# Side chains at the interface: a minibinder for an ArsR-type protein

The target was a bacterial protein containing an ArsR-type helix-turn-helix domain, a fold common among DNA-binding regulators. Its site was mostly helical, with aromatic and aliphatic side chains bordered by charged ones. The binder had 65 residues in three helices. All structures and binding changes here came from computational modelling, not measurement.

Target sequence: MAYEGKVLTALADPTRRAIFEKLAKGRSSVADVARSLPVSQPAISQHLKVLKEAGLVTDEPQGQRRIYSIDPAGLGPLRQWLDRFWEDQLAAFKALADSDEASGTEPREPER

Starting binder: MSRKKELLRELVYAMEEVREILKQGKNEAEILALAIKILEFRANGMSEENMEEIIEELEKIIKSA

Folding the sequences together gives this model.
Amino acid sequence: MAYEGKVLTALADPTRRAIFEKLAKGRSSVADVARSLPVSQPAISQHLKVLKEAGLVTDEPQGQRRIYSIDPAGLGPLRQWLDRFWEDQLAAFKALADSDEASGTEPREPER
Amino acid sequence: MSRKKELLRELVYAMEEVREILKQGKNEAEILALAIKILEFRANGMSEENMEEIIEELEKIIKSA
Repeated sequence: MAYEGKVLTALADPTRRAIFEKLAKGRSSVADVARSLPVSQPAISQHLKVLKEAGLVTDEPQGQRRIYSIDPAGLGPLRQWLDRFWEDQLAAFKALADSDEASGTEPREPER
Repeated sequence: MSRKKELLRELVYAMEEVREILKQGKNEAEILALAIKILEFRANGMSEENMEEIIEELEKIIKSA
């Protein structure tokens, strides 16, 4: 399985993706994440385990808590995919906005 | 002009700005998460509500960069 496929699978769950986004803005404990998301702490812990197993986040003890953060090693290999994906989507959306049926130039399509 | 066409133009403009942020190596994790949301958006019929949500998230990245 290609590395990006593994990450895409780990981030397919919208709640898990929201947790990842929270961590992208700063290191957080389970309690910190729970304050910003309508998700229980046990559920957040399970999602963090999946993210950690996928190599996307890491954790370390800080006093009595575990602090989670983005794992830079997990993002490096994805950067080339992300650059290409972004360019591909830009090209596709530009084409839709500029000249296709979504542009509204002549939206009526007679029945064939 | 249709609402969808207007949103597509806003989406493109915001994604171009985020591309520059990504080139600077900034916000990589947030941009990755949003890329997956864009992938789902493409797969699920590209609703106007989802497009508006994506645009809002792109703009948050732009403001925070």

Each mutant was made from, and compared with, the parent sequence, meaning the best design up to that point.

## 1. M15Y, A29V and E30D

Binder M15, in helix 1, lay against target W86, L90 and F93. In helix 2, A29 touched target F20, A24 and I70, while E30 grazed target A24 and K25. The mutant was predicted to underperform the parent sequence by a wide margin.

Y15 added target Q89, but binder I38, F41 and R42 all lost target F93, suggesting that the ring crowded them out. V29 lost target I70, and D30 sat near the like charge of target E21, so either could also have contributed.

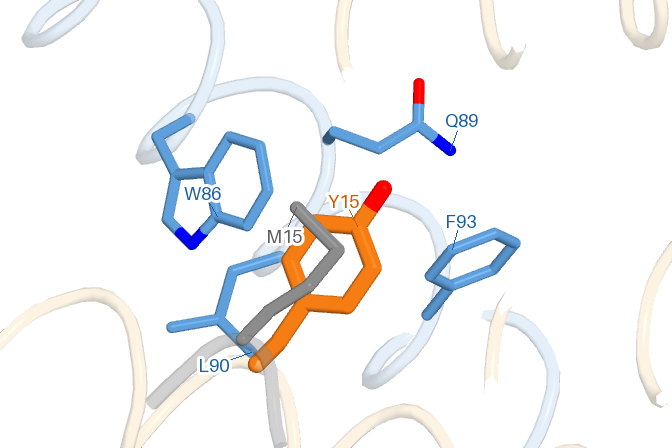
M15Y with target W86, Q89, L90 and F93; in close-ups, old side chains are gray, new ones orange and target residues blue. Throughout, dashed lines are the polar contacts of just the one model drawn; some don't hold up in repeat predictions, and the text doesn't count them.

## 2. E16K, L32M and R42V

Binder E16 formed a salt bridge with target K94, L32 touched target L11, F20 and L78, and R42 hydrogen-bonded to target Q89. Given these substitutions, the binder was expected to bind about as well as before, and the parent sequence was retained.

Both polar links disappeared, although K16 kept target L90 and V42 kept target F93. M32 shifted to target W81 and L82. The surviving nonpolar contacts may have mattered more than the polar ones.

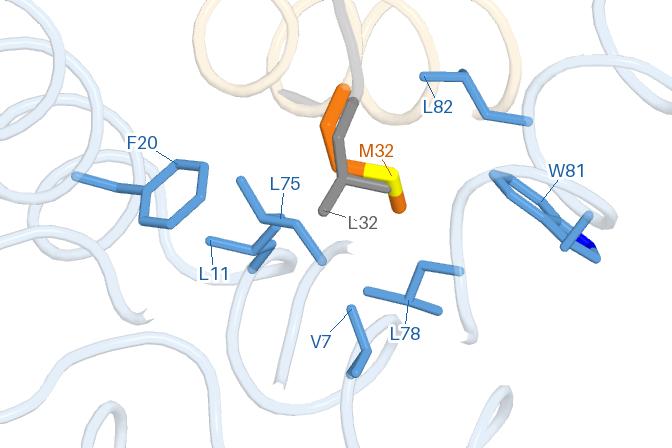
L32M with target F20, L78, W81, L82 and nearby residues.

## 3. A35K and I54V

Binder A35, in helix 2, faced target W81, F85 and W86; I54, in helix 3, had no lasting target contact. Predicted affinity declined steeply.

The model could not place this binder reliably. A long, charged side chain may have been hard to fit among the rings in this setting, but there were no dependable contacts to check.

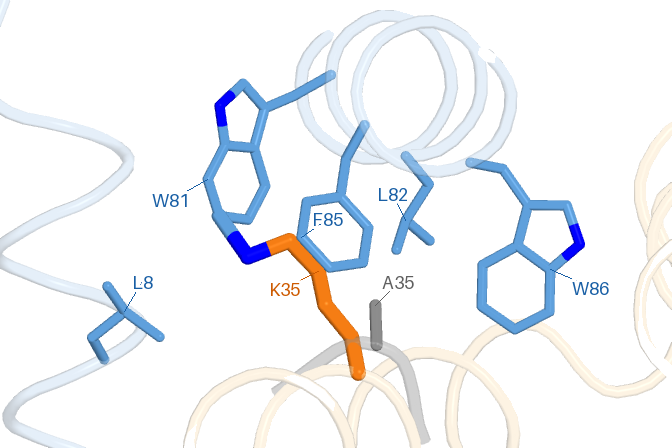
A35K with target L8, W81, L82, F85 and W86.

## 4. M15K, M46L and E57Y

Binder M15 touched target W86, L90 and F93, loop residue M46 touched target L96, and E57 made no regular contact. These substitutions made the modelled binding much worse.

The binder adopted a different pose, with K15 touching only target W86 and L46 meeting target A92 and F93. Lysine's charge, like tyrosine's bulk, probably suited this hydrophobic patch less well than flexible, nonpolar methionine.

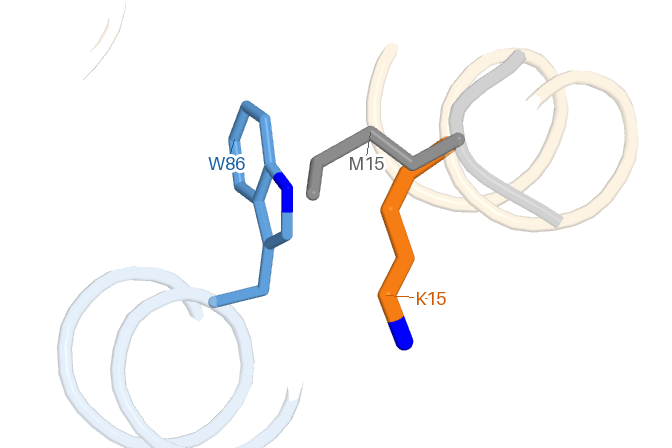
M15K with target W86, the old binder laid onto the new pose.

## 5. K37R, E40K and L58Y

Binder K37 brushed target R17, E40 formed a salt bridge with that arginine, and L58 touched target W86. Once the substitutions were introduced, the predicted interaction weakened sharply.

Y58 still reached target W86, but neither R37 nor K40 held a contact. Replacing an acid with a base beside target R17 was a plausible cause.

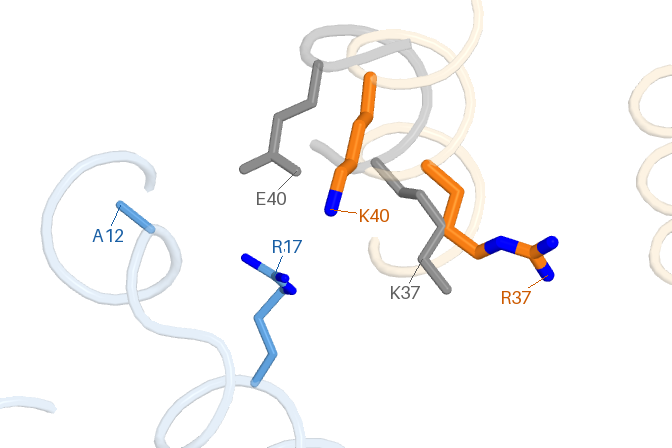
E40K and K37R with target A12 and R17.

## 6. E30P and A35K

Binder E30 lightly touched target A24 and K25, and A35 faced target W81, F85 and W86. In the prediction, the pair fell far short of the parent sequence.

No trustworthy arrangement emerged. Proline, which lacks a backbone NH, may have disturbed helix 2, adding to any difficulty in accommodating the lysine.

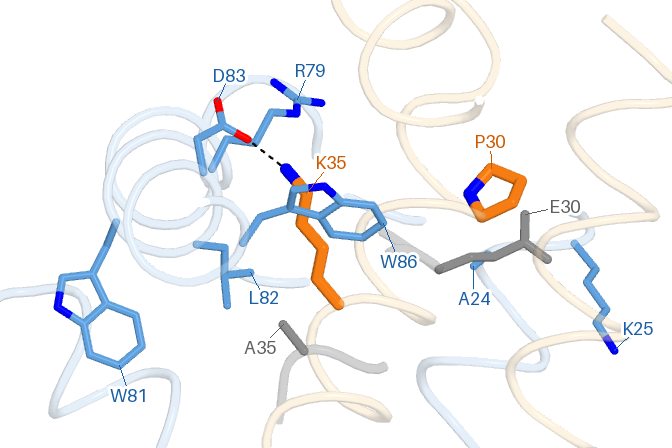
A35K and E30P with target A24, K25, W81, W86 and nearby residues.

## 7. A35K and M51L

Binder A35 lay against the same three target rings, while M51, in helix 3, made no sustained target contact. This mutant was expected to bind far worse.

Its position on the target was again uncertain. The shared lysine was the likeliest cause in these backgrounds, although it was never tested alone.

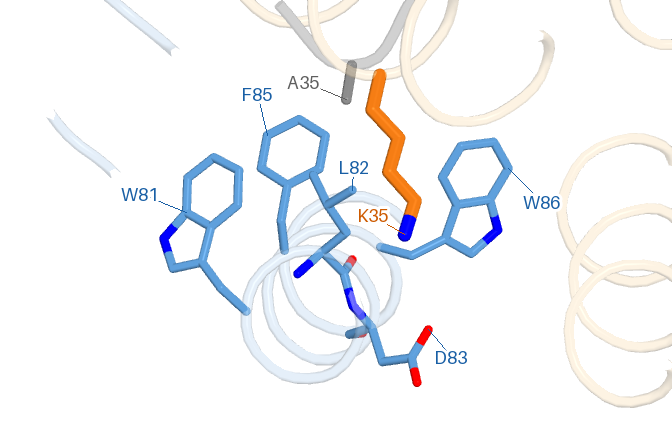
A35K with target W81, L82, D83, F85 and W86.

## 8. A33I, A35K and K60E

Binder A33 touched target F20 and E21, A35 faced the aromatic cluster, and K60 had no regular target partner. Predicted affinity improved, and this mutant became the parent sequence.

I33 extended its reach to target L11 and R17. K35 lay along target W81, L82 and F85, where its methylene groups could supply nonpolar contact. The larger residue at 33 may have steadied helix 2 enough to accommodate lysine, though K60E was not excluded. The same substitution could thus fare very differently in different company.

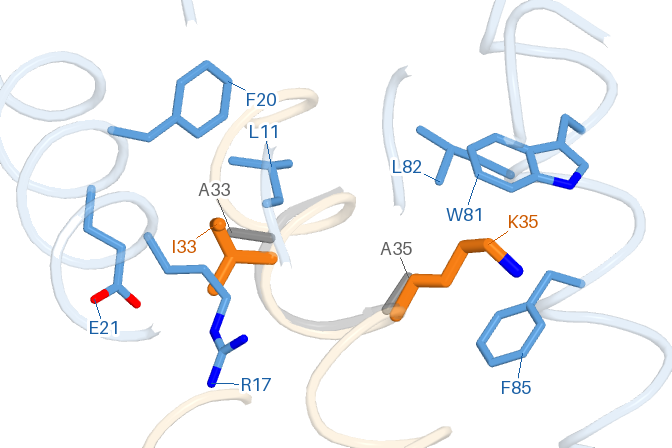
A35K and A33I with target L11, R17, F20, E21, W81, L82 and F85.

## 9. R19T, E28Y and I33R

Binder R19 and E28 formed salt bridges with target E87 and R79, respectively, and I33 touched target L11, R17, F20 and E21. The substitutions made the binder a much poorer predicted partner.

The pose shifted. T19 hydrogen-bonded to target W86 and Y28 to target R79, while R33 had no stable contact. These hydrogen bonds apparently could not replace the lost charge pairs and isoleucine packing.

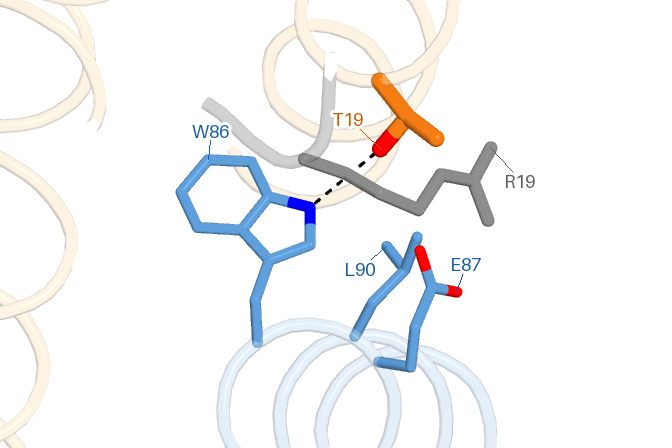
R19T with target W86, E87 and L90.

## 10. K23R and R42H

Binder K23 made a backbone hydrogen bond with target R79; R42 bonded to target Q89 and touched target F93. With both substitutions, the modelled interaction weakened greatly.

The new residues kept those contacts. Elsewhere, binder R19 lost target L90 and binder I36 lost target L8, but other contacts formed. The contacts did not explain so large a decline.

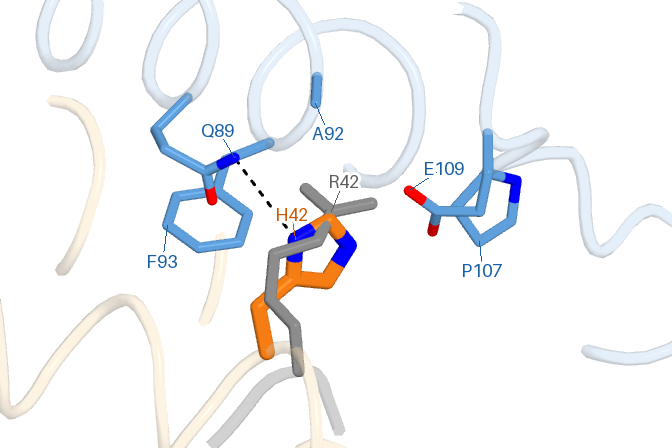
R42H with target Q89, A92, F93 and nearby residues.

## 11. K5Q and E59Q

Binder K5, early in helix 1, hydrogen-bonded to the backbone of target L96 and touched target A97 and D100. E59 had no persistent target contact. The mutant was predicted to outperform the parent sequence, and replaced it.

Q5 retained only target D100, and Q59 gained no partner. The contacts offered no clear reason for the gain.

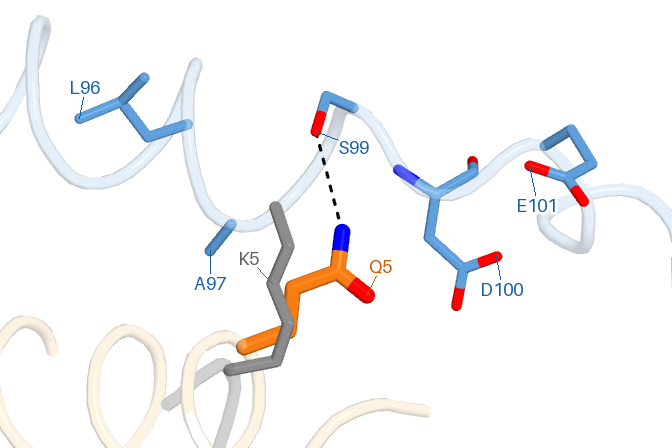
K5Q with target L96, A97, S99, D100 and E101.

## 12. E30D and K35L

Binder E30 skimmed target A24, and K35 lay along target W81, L82 and F85. Given this pair, the binder was expected to bind much less well.

D30 still skimmed target A24, and L35 exchanged target L82 for W86. Binder L22 lost its backbone bond with target R79, and binder L32 lost target L78. Branched leucine may have fitted less well than slender lysine, or aspartate, a poor helix former, may have unsettled helix 2.

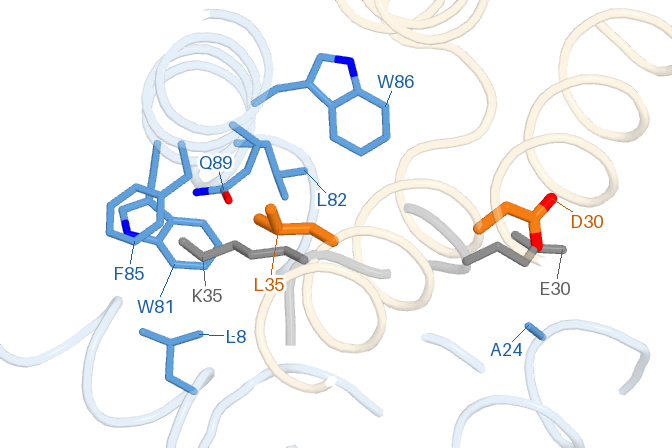
K35L and E30D with target A24, W81, L82, F85, W86 and nearby residues.

## 13. N27M and L39D

Binder N27, in a loop, held no target contact, and L39, in helix 2, touched target F85. Predicted affinity rose, making this the new parent sequence.

M27 found no partner, and D39 still touched target F85. Binder R19 left target L90 for W86 and gained a salt bridge with target D83, while binder L22 and K23 lost their backbone bonds with target R79. The new bridge may have helped, but it had also appeared in mutant 12, so the explanation was incomplete.

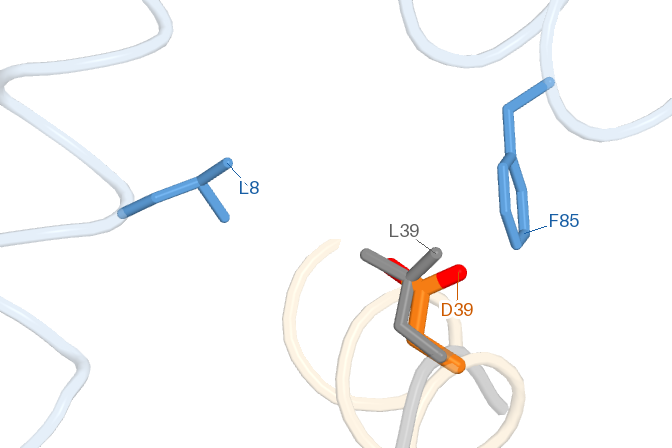
L39D with target L8 and F85.

## 14. L32M and D39Y

Binder L32 nestled against target V7, L11, F20 and L82, and D39 touched target F85. The substitutions made computed binding far worse.

M32 lost target V7 and L11 and gained L78; Y39 stayed at target F85. Binder M15 lost its backbone bond with target W86, and binder R19 its bridge to target D83. Since L32M had been tolerated in mutant 2, bulky tyrosine was the stronger suspect, though the backgrounds differed.

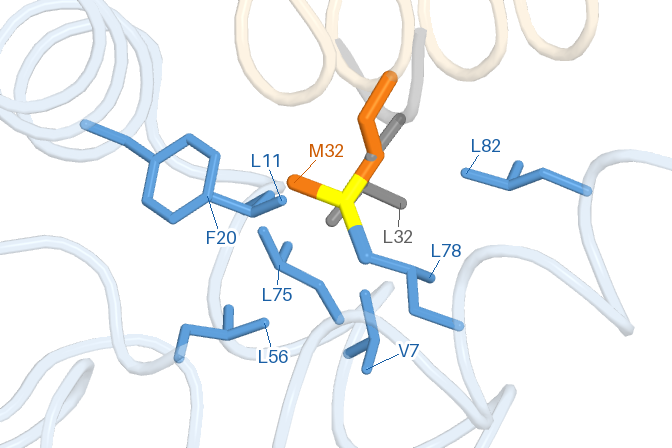
L32M with target V7, L11, F20, L78, L82 and nearby residues.

## 15. E30D and D39N

Binder E30 touched target A24, and D39 touched target F85. After these substitutions, the predicted interaction weakened markedly.

D30 gained a salt bridge with target K25 and N39 kept target F85, but binder R19 lost target D83 and W86. Removing the charge at 39 may have mattered, although uncharged leucine had served there earlier. E30D had also been present in mutants 1 and 12, making it suspect too.

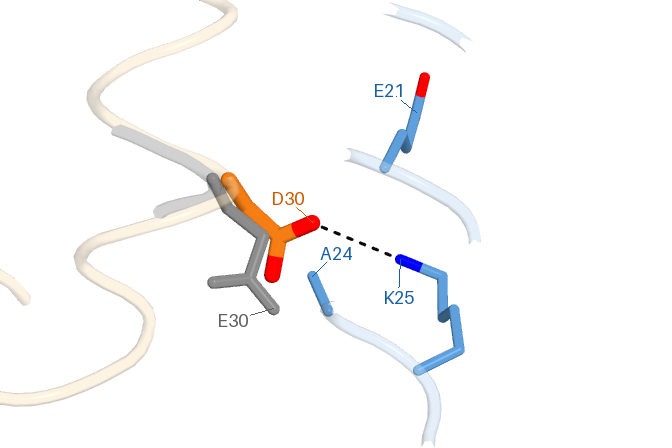
E30D with target E21, A24 and K25.

## 16. V18M and F41L

Binder V18 touched target W86, and F41 touched target F93. The mutant was predicted to underperform the parent sequence, which stayed in place.

M18 kept target W86, but L41 no longer held target F93, and binder L32 lost target L82. Losing the contact between the two phenylalanines was a likely contributor.

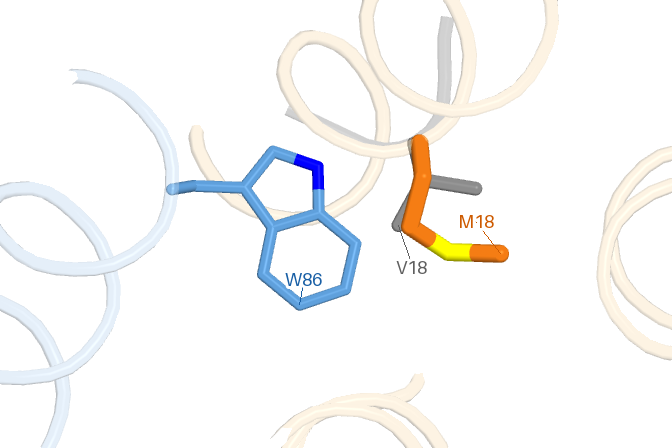
V18M with target W86.

## What the target wants from a binder

The best design was mutant 13, carrying K5Q, N27M, A33I, A35K, L39D, E59Q and K60E. It was predicted to bind far better than the starting binder, with a confidently modelled interface.

Final binder: MSRKQELLRELVYAMEEVREILKQGKMEAEILILKIKIDEFRANGMSEENMEEIIEELQEIIKSA

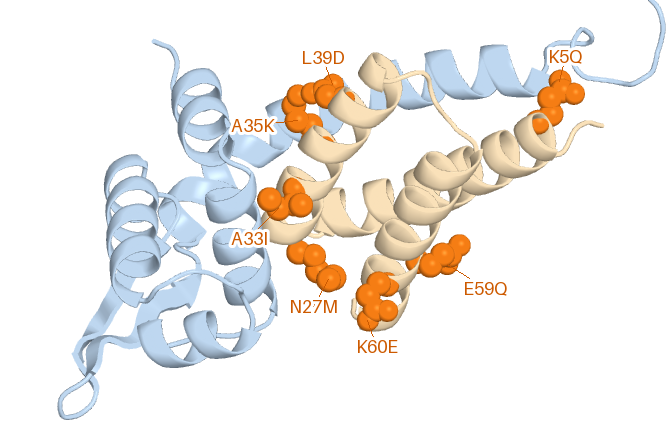
The final complex, with the target pale blue, the binder pale orange and side chains that differ from the start as orange spheres.

The predictions favored nonpolar coverage of two target patches. Binder M15, V18, I38 and F41 covered the one around target W86 and F93, with methionine preferred at 15 and phenylalanine at 41. Binder L32, I33 and I36 covered the one around target L11 and F20. Lysine at binder position 35 suited target W81 and F85 only alongside I33 and E60, and aspartate was favored at 39, for unclear reasons.

Around these patches, the predictions favored complementary charges: binder R19 with target D83 and E87, binder E28 with target R79, and binder E40 with target R17. The polar links of binder E16 and R42 appeared more dispensable.

The binder substitutions to avoid were tyrosine or lysine at 15, aspartate or proline at 30, arginine at 33, leucine at 35, tyrosine or asparagine at 39, lysine at 40, and the K23R and R42H pair. None was tested alone, so these preferences remain inferences from predicted outcomes.